Nanobody substitutions against a Vibrio DUF6678 protein

The target is a DUF6678 family protein from Vibrio.

Target sequence: MLSVMNKTKWNELRLKMSELEVHSPKWRTKDIESGHISEWDGDWYYHLELGGFRCIEWVELKTKGSIHHELIRVELQKINLPGNEIKNGFRVYGYIADGQFVDYV

Starting nanobody, numbered sequentially rather than by an antibody scheme: QVQLVESGGGLVQAGGSLRLSCAASGSTFRIDLMGWYRQAPGKQRDFLAVITLLLLPPYADSVKGRFTISRDNAKNTAYLQMNSLKVEDTAVYYCAAEDEDEDPYDYWGQGTQVTVSS

Nothing here is measured in a lab: every structure and every effect is a computed prediction.

1. The first design changes the nanobody's Asp32 to Arg in CDR1, Thr52 to Ile in CDR2, and Ala97 to Leu and Glu98 to Thr in CDR3. It is predicted to bind worse than the starting sequence, which remains the baseline. Glu98 originally hydrogen bonds to the backbone of the target's Ser66, Ile67 and His68, and a shorter threonine may not reach that far. The variant cannot be placed reliably on the target, however, and any of the substitutions could be responsible.

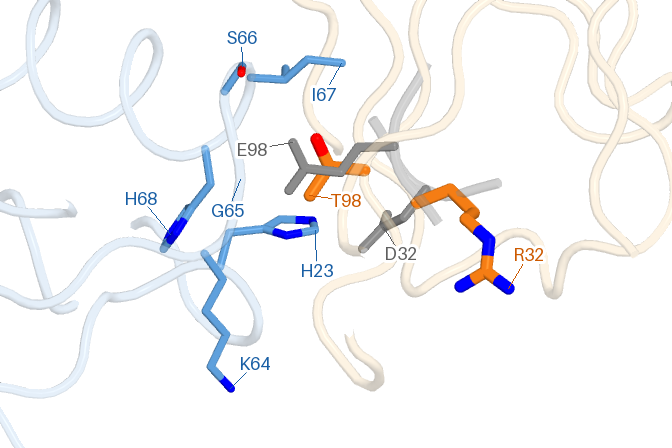
Glu98 to Thr and Asp32 to Arg near target His23 and Lys64 through His68, with old side chains gray, new ones orange and target residues blue. In every panel, a dashed line is a polar contact in that particular model; the description keeps to bonds found in a majority of the models.

2. Changing Leu33 to His in CDR1 is predicted to diminish binding sharply, so leucine stays. Leu33 nestles against the target's His23, Ile67 and His68, whereas the histidine variant has no dependable binding geometry. A rigid, polar ring is probably a poor replacement for an aliphatic side chain beside Ile67.

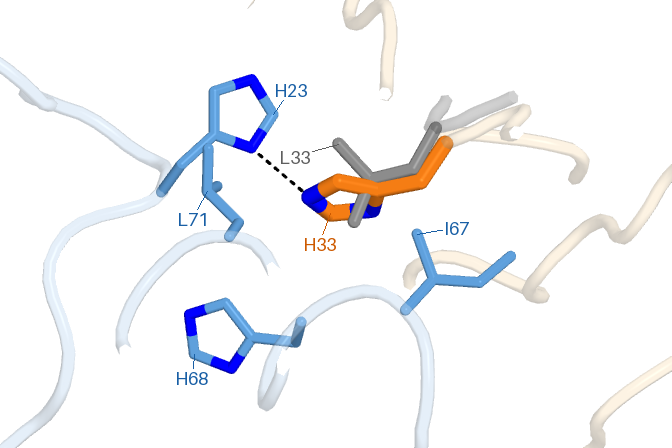
Leu33 to His, with target His23, Ile67, His68 and Leu71.

3. Ala96 to Phe, at the base of CDR3, has a strongly negative predicted effect and is dropped. The alanine's methyl group rests directly on the target's Ile67, and with phenylalanine no convincing complex emerges. Both residues are hydrophobic, which suggests that the problem is a lack of room.

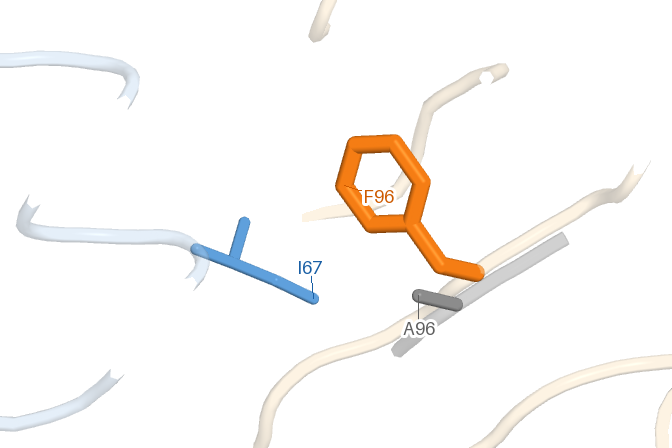
Ala96 to Phe beside target Ile67.

4. With Asp106 to Val in CDR3, the nanobody is predicted to bind better, and this design becomes the baseline. The aspartate hydrogen bonds to the target's Ser66, while valine leans on neighboring Ile67. Elsewhere, the binder's Tyr37 and Leu55 lose touch with target Glu70 and Leu20, respectively. Covering more of the hydrophobic Ile67 may be worth more than polar contacts that must compete with water.

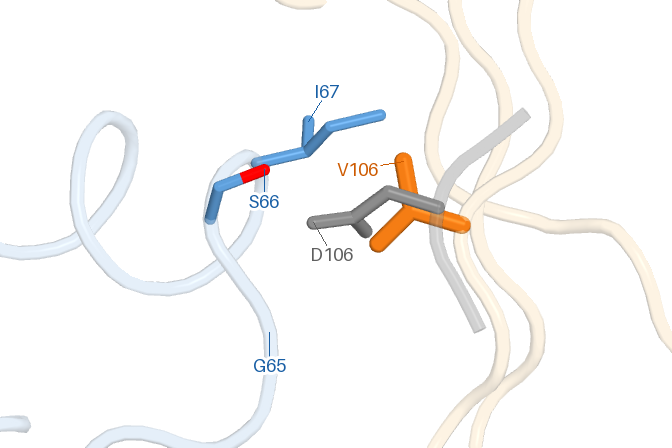
Asp106 to Val, with target Gly65, Ser66 and Ile67.

5. Glu102 to Leu, Asp103 to Thr and Pro104 to Asp together alter the middle of CDR3. The predicted effect is negative, and the baseline holds. Pro104 lies against the target's Lys64, which the new aspartate only brushes. Thr103 picks up a contact with that lysine, while Leu102 loses the glutamate's faint contacts with target Lys26 and Lys64. This design alone cannot show which change is costly.

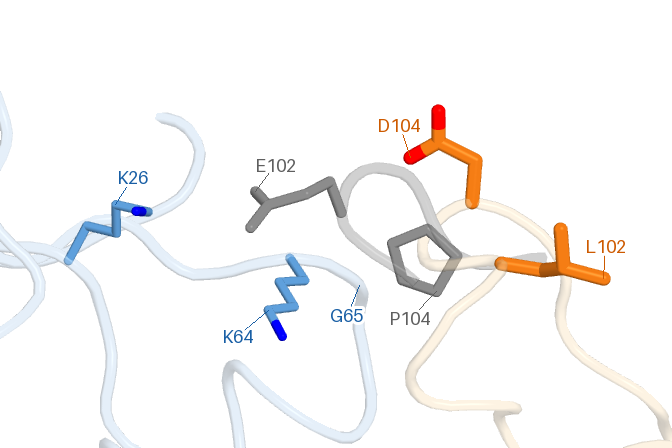
Pro104 to Asp and Glu102 to Leu, with target Lys26, Lys64 and Gly65.

6. On its own, Glu102 to Leu is predicted to diminish binding and is not kept. The glutamate sits at the edge of contact with the target's Lys26 and Lys64, while leucine finds no lasting partner. New contacts from binder Thr52 to target Leu71 and binder Glu100 to target His23 do not make up the difference. Opposite charges attract at a distance, so Glu102 may help without packing closely.

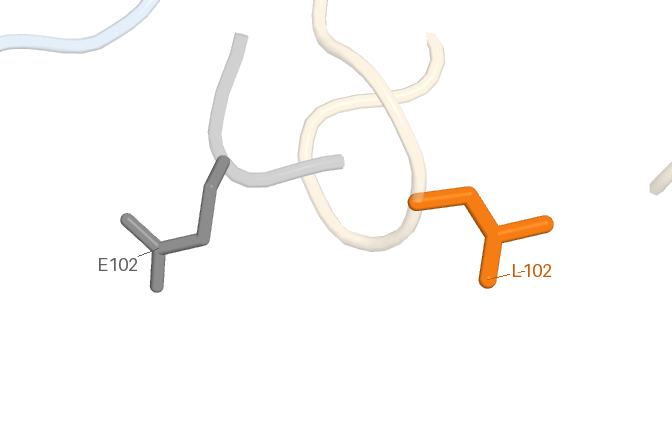
Glu102 to Leu, with the old binder laid onto the new pose and no target residue near enough to draw.

7. A design carrying only Pro104 to Asp is predicted to bind worse, leaving the baseline unchanged. The proline's packing against target Lys64 gives way to a hydrogen bond between the two backbones. Proline restricts the shapes a loop can take, and the new bond may not repay the loss of that stiffness and of the ring's contact.

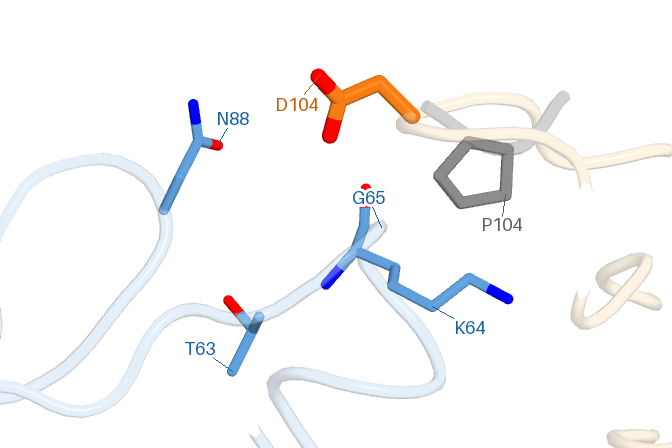
Pro104 to Asp near target Thr63, Lys64, Gly65 and Asn88, with the old binder laid onto the new pose.

8. This design combines Asp32 to Asn and Gly35 to Lys in CDR1 with Val50 to Gly and Tyr59 to Trp in CDR2. It is predicted to bind far worse and is discarded. In the baseline, Asp32 hydrogen bonds to target His23, Gly35 grazes Ile67, Val50 covers Ile67 and Leu71, and Tyr59 meets Leu71 and Glu75. The variant's placement is uncertain. Removing the valine side chain or pushing a lysine toward this hydrophobic patch could each do harm, but neither is tested alone.

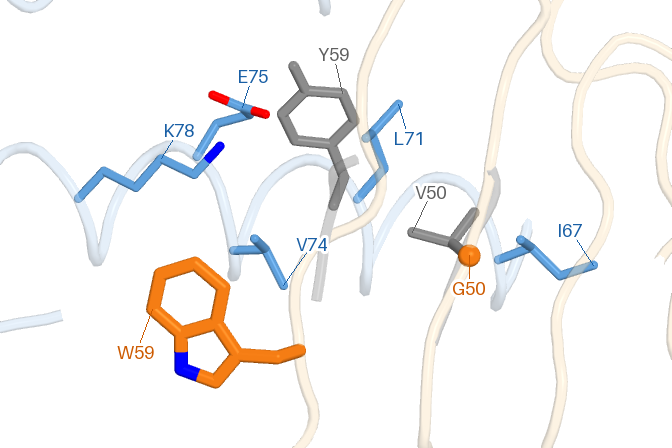
Tyr59 to Trp and Val50 to Gly near target Ile67, Leu71, Val74, Glu75 and Lys78, with the variant laid onto the earlier pose.

9. For Pro104 to Lys in CDR3, the predicted effect is negative, so proline is retained. The new lysine hardly reaches the target's Lys64, on which the proline rests. Repulsion between the lysines is possible, but aspartate also fares worse here, making the loss of proline the simpler explanation.

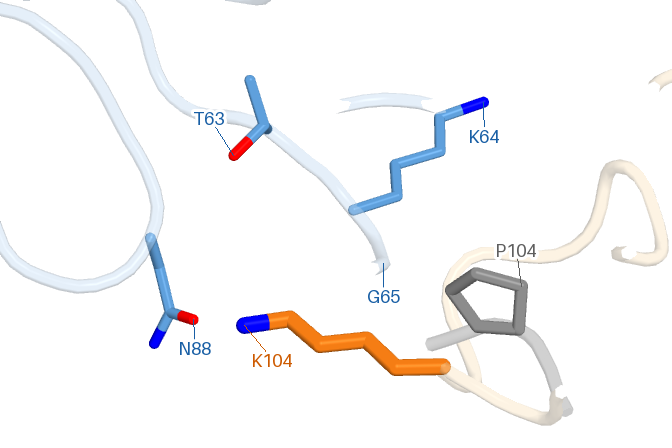
Pro104 to Lys, with target Thr63, Lys64, Gly65 and Asn88.

10. Pro58 to Ala in CDR2 is predicted to boost binding greatly, and it joins Val106 in the baseline. The proline makes only glancing contact with the target's Lys78, whereas alanine settles against Val74 on the target helix. A smaller residue with a freer backbone may let this part of the nanobody fit the helix more closely.

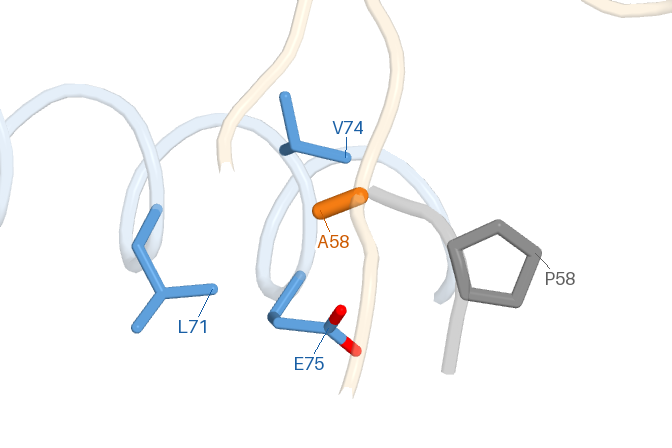
Pro58 to Ala, with target Leu71, Val74 and Glu75.

11. Repeated on the new baseline, Pro104 to Asp is predicted to diminish binding and is set aside. Packing against the target's Lys64 and Gly65 is exchanged for a backbone hydrogen bond to Lys64, and the binder's Glu98 loses its bond to the Gly65 backbone. This fits the idea that the proline helps position the surrounding loop.

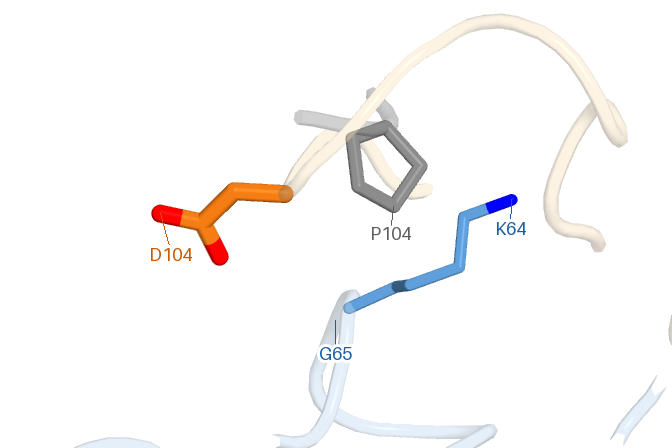
Pro104 to Asp beside target Lys64 and Gly65.

12. Asp32 to Leu, Leu56 to Gln, Glu98 to Gln and Pro104 to Asp span all three CDRs. Their combined predicted effect is positive, and all four enter the baseline. Leu32 gives up the aspartate's hydrogen bond to target His23, but Gln56 bonds to the backbone of target Glu19, where leucine had no stable contact. Gln98 keeps bonds to the target backbone at Ile67 and His68, trading those at Gly65 and Ser66 for one at Lys64. Asp104 rests on that lysine, and the binder's Asp103 now forms a salt bridge with it. In CDR2, Thr52 gains contact with target Leu71, and the Leu53 backbone bonds to His23. No single substitution can take the credit, and Asp104 may be either useful in this setting or a cost that the others outweigh.

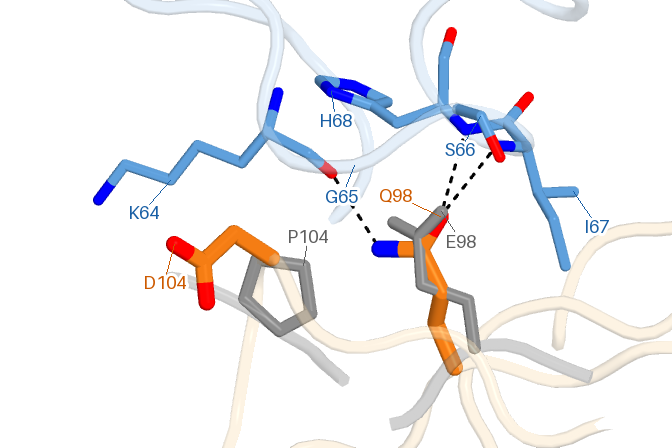
Glu98 to Gln and Pro104 to Asp, with target Lys64 through His68.

13. With Thr52 to Tyr, Leu53 to Tyr and Leu54 to Ala in CDR2, the nanobody is predicted to bind far worse, and none is kept. All three original residues engage the target's His23, with Thr52 also touching Leu71 and Leu54 touching Glu21. The variant has no trustworthy bound structure. Two added rings could crowd this region, while alanine could leave it less well covered.

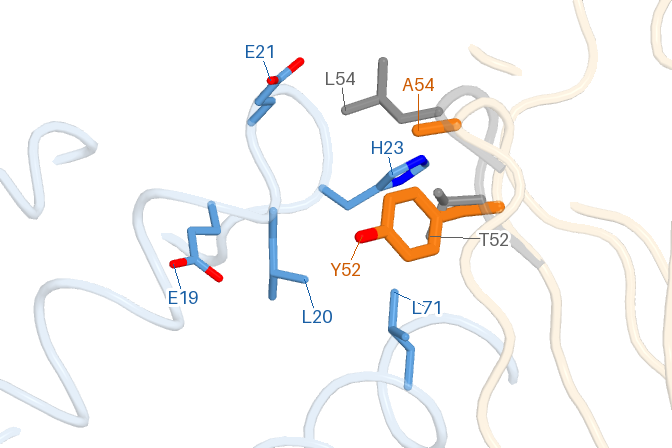
Thr52 to Tyr and Leu54 to Ala, with target Glu19, Leu20, Glu21, His23 and Leu71.

14. Thr52 to Tyr alone has a strongly negative predicted effect, so the baseline stands. Threonine fits against the target's His23 and Leu71, and tyrosine leaves the complex unresolved, plausibly because its ring is too large for the space. This substitution could account for the previous result by itself, though that does not show the other two to be harmless.

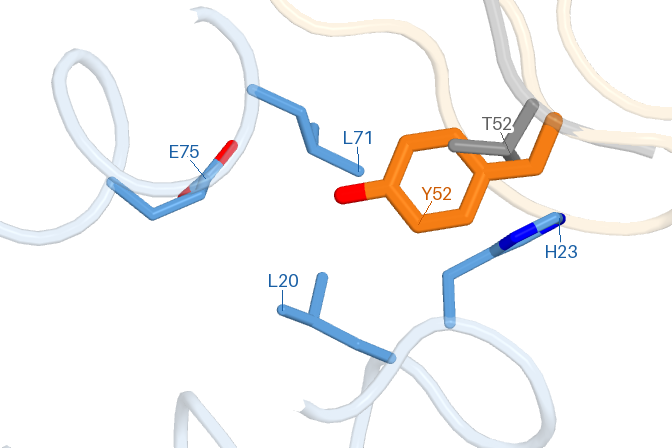
Thr52 to Tyr, with target Leu20, His23, Leu71 and Glu75.

15. Ala58 to Pro restores the starting residue in CDR2 and is predicted to diminish binding greatly, so alanine stays. Proline touches the target's Leu71 as well as Val74, but the binder's Gln56 loses its hydrogen bond to target Glu19. Since alanine is also favored in design 10, before Gln56 is present, that bond is unlikely to be the whole explanation. Proline probably imposes a less suitable local shape, even where it touches more of the target.

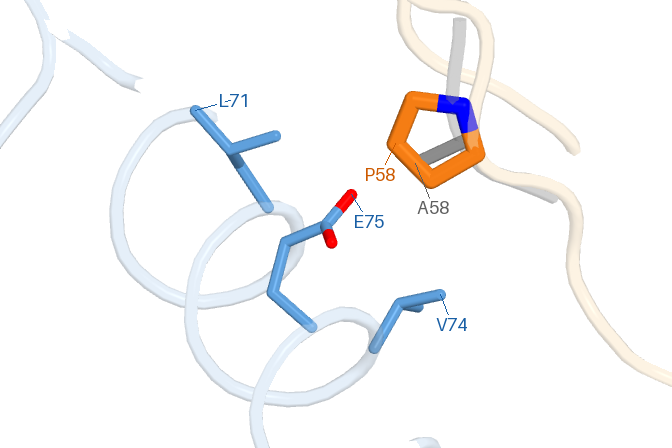
Ala58 to Pro, with target Leu71, Val74 and Glu75.

16. Leu32 to Ala, Gln56 to Arg and Asp103 to Ser place one substitution in each CDR. The design is predicted to bind worse and is not adopted. Arg56 replaces a hydrogen bond to the target backbone with salt bridges to Glu19 and Glu75 and packing on Leu20, but it also approaches the target's positively charged Lys16 and Lys78. Ser103 loses the salt bridge to target Lys64. Position 32 still only skims target His23, and the binder's Leu53 no longer bonds to it. Repulsion and lost bonds may together outweigh the new charge pairs.

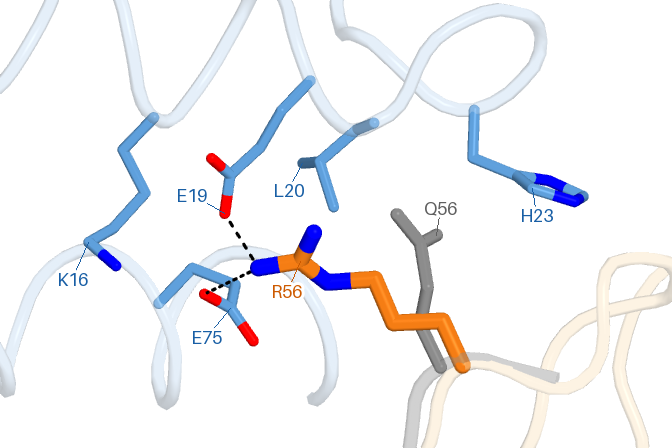
Gln56 to Arg, with target Lys16, Glu19, Leu20, His23 and Glu75.

17. Made together, Leu32 to Lys, Thr52 to Asp, Gln56 to His and Ala96 to Gly are predicted to diminish binding severely, and the baseline is kept. The original residues meet the target at His23, Leu71, Glu19 and Ile67, but the variant's position is too uncertain to read new contacts. A charge beside Leu71 and a missing methyl group against Ile67 are both plausible costs that this design cannot separate.

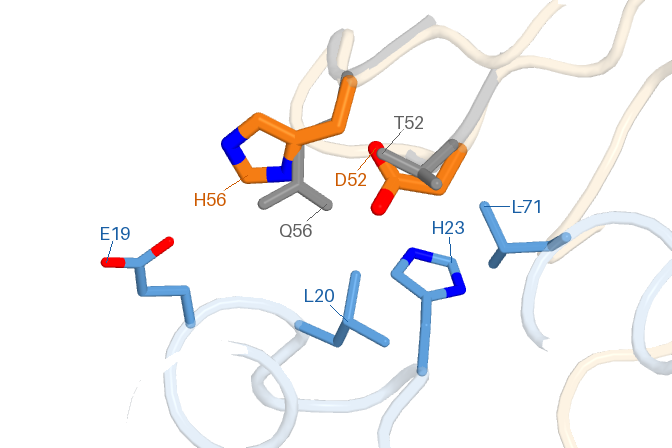
Gln56 to His and Thr52 to Asp near target Glu19, Leu20, His23 and Leu71, with the variant laid onto the earlier pose.

18. The design with Thr52 to Gln in CDR2 is predicted to bind far worse, so threonine remains. Glutamine still contacts the target's His23 and Leu71, and binder Val106 gains a contact with Gly65, but Gln56 loses its bond to target Glu19. These modest changes do not fully explain so large a drop. As with tyrosine, a side chain bigger than threonine may disturb how CDR2 sits.

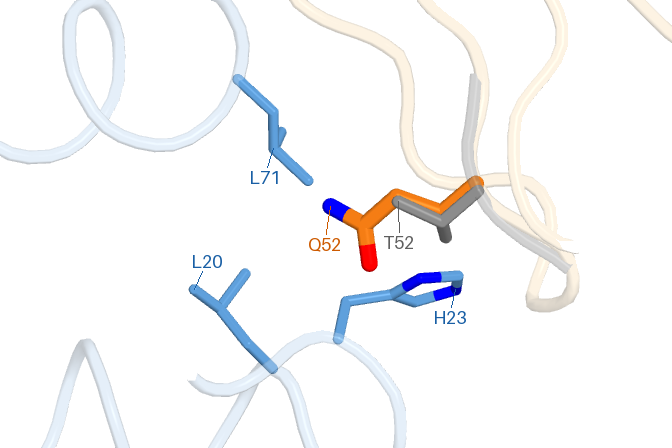
Thr52 to Gln, with target Leu20, His23 and Leu71.

19. Ile31 to Pro in CDR1 accompanies Asp101 to Leu and Asp103 to Thr in CDR3. The set is predicted to boost binding and becomes the baseline. Asp101 has no consistent partner, whereas Leu101 lies against the target's His23, Lys64 and His68. Thr103 gives up the salt bridge to Lys64, but the binder's Asp104 takes it over and also bonds to the target's Gly65 backbone. Position 31 stays out of steady contact, while the adjacent Leu32 backbone gains a bond to His23. The new leucine packing is a plausible contributor, although it is not isolated.

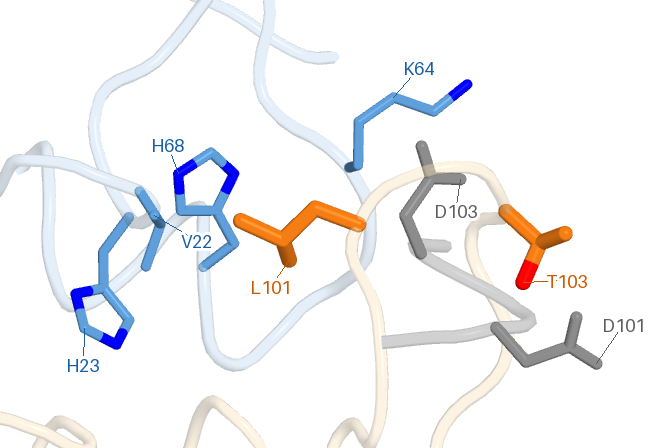
Asp101 to Leu and Asp103 to Thr near target Val22, His23, Lys64 and His68, with the old binder laid onto the new pose.

Design 19 is the best overall, with a confidently modelled interface, and is predicted to bind far better than the start. It carries Pro31, Leu32, Gln56, Ala58, Gln98, Leu101, Thr103, Asp104 and Val106.

Final sequence: QVQLVESGGGLVQAGGSLRLSCAASGSTFRPLLMGWYRQAPGKQRDFLAVITLLLQPAYADSVKGRFTISRDNAKNTAYLQMNSLKVEDTAVYYCAAQDELETDYVYWGQGTQVTVSS

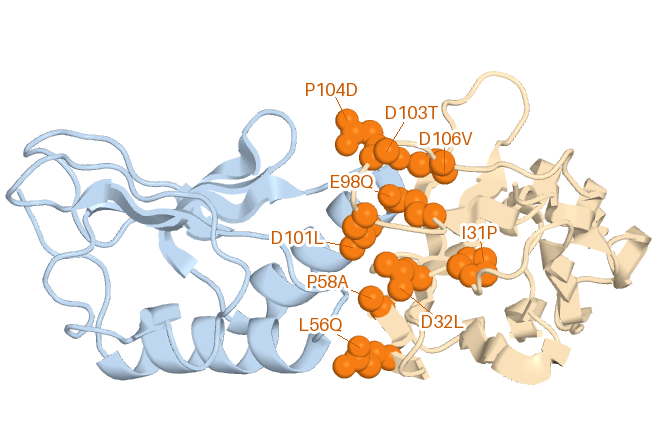
The final complex, with the target pale blue, the binder pale orange and side chains that differ from the start as orange spheres.

The predictions favor a binder that covers the target's helical Ile67, Leu71 and Val74 with compact nonpolar side chains. The binder's Leu33, Val50, Ala96 and Val106 gather around Ile67, and Ala58 meets Val74, while framework Tyr37 and Phe47 touch Ile67 and Glu70, respectively. Ala58 and Val106 are the gains supported by single substitutions. Between target His23 and Leu71, the small Thr52 is preferred.

Around this core, the favored design packs Leu32, Leu54 and Leu101 against target His23, reaches the target backbone with the polar Gln56 and Gln98, and keeps acidic CDR3 residues near target Lys64. Most of these features are supported only in combination.

The predictions argue against larger side chains at binder positions 52 and 96, histidine at 33, proline at 58 and leucine in place of Glu102. They also disfavor replacing Pro104 with aspartate or lysine on its own: Asp104 appears in an improved design only alongside other substitutions.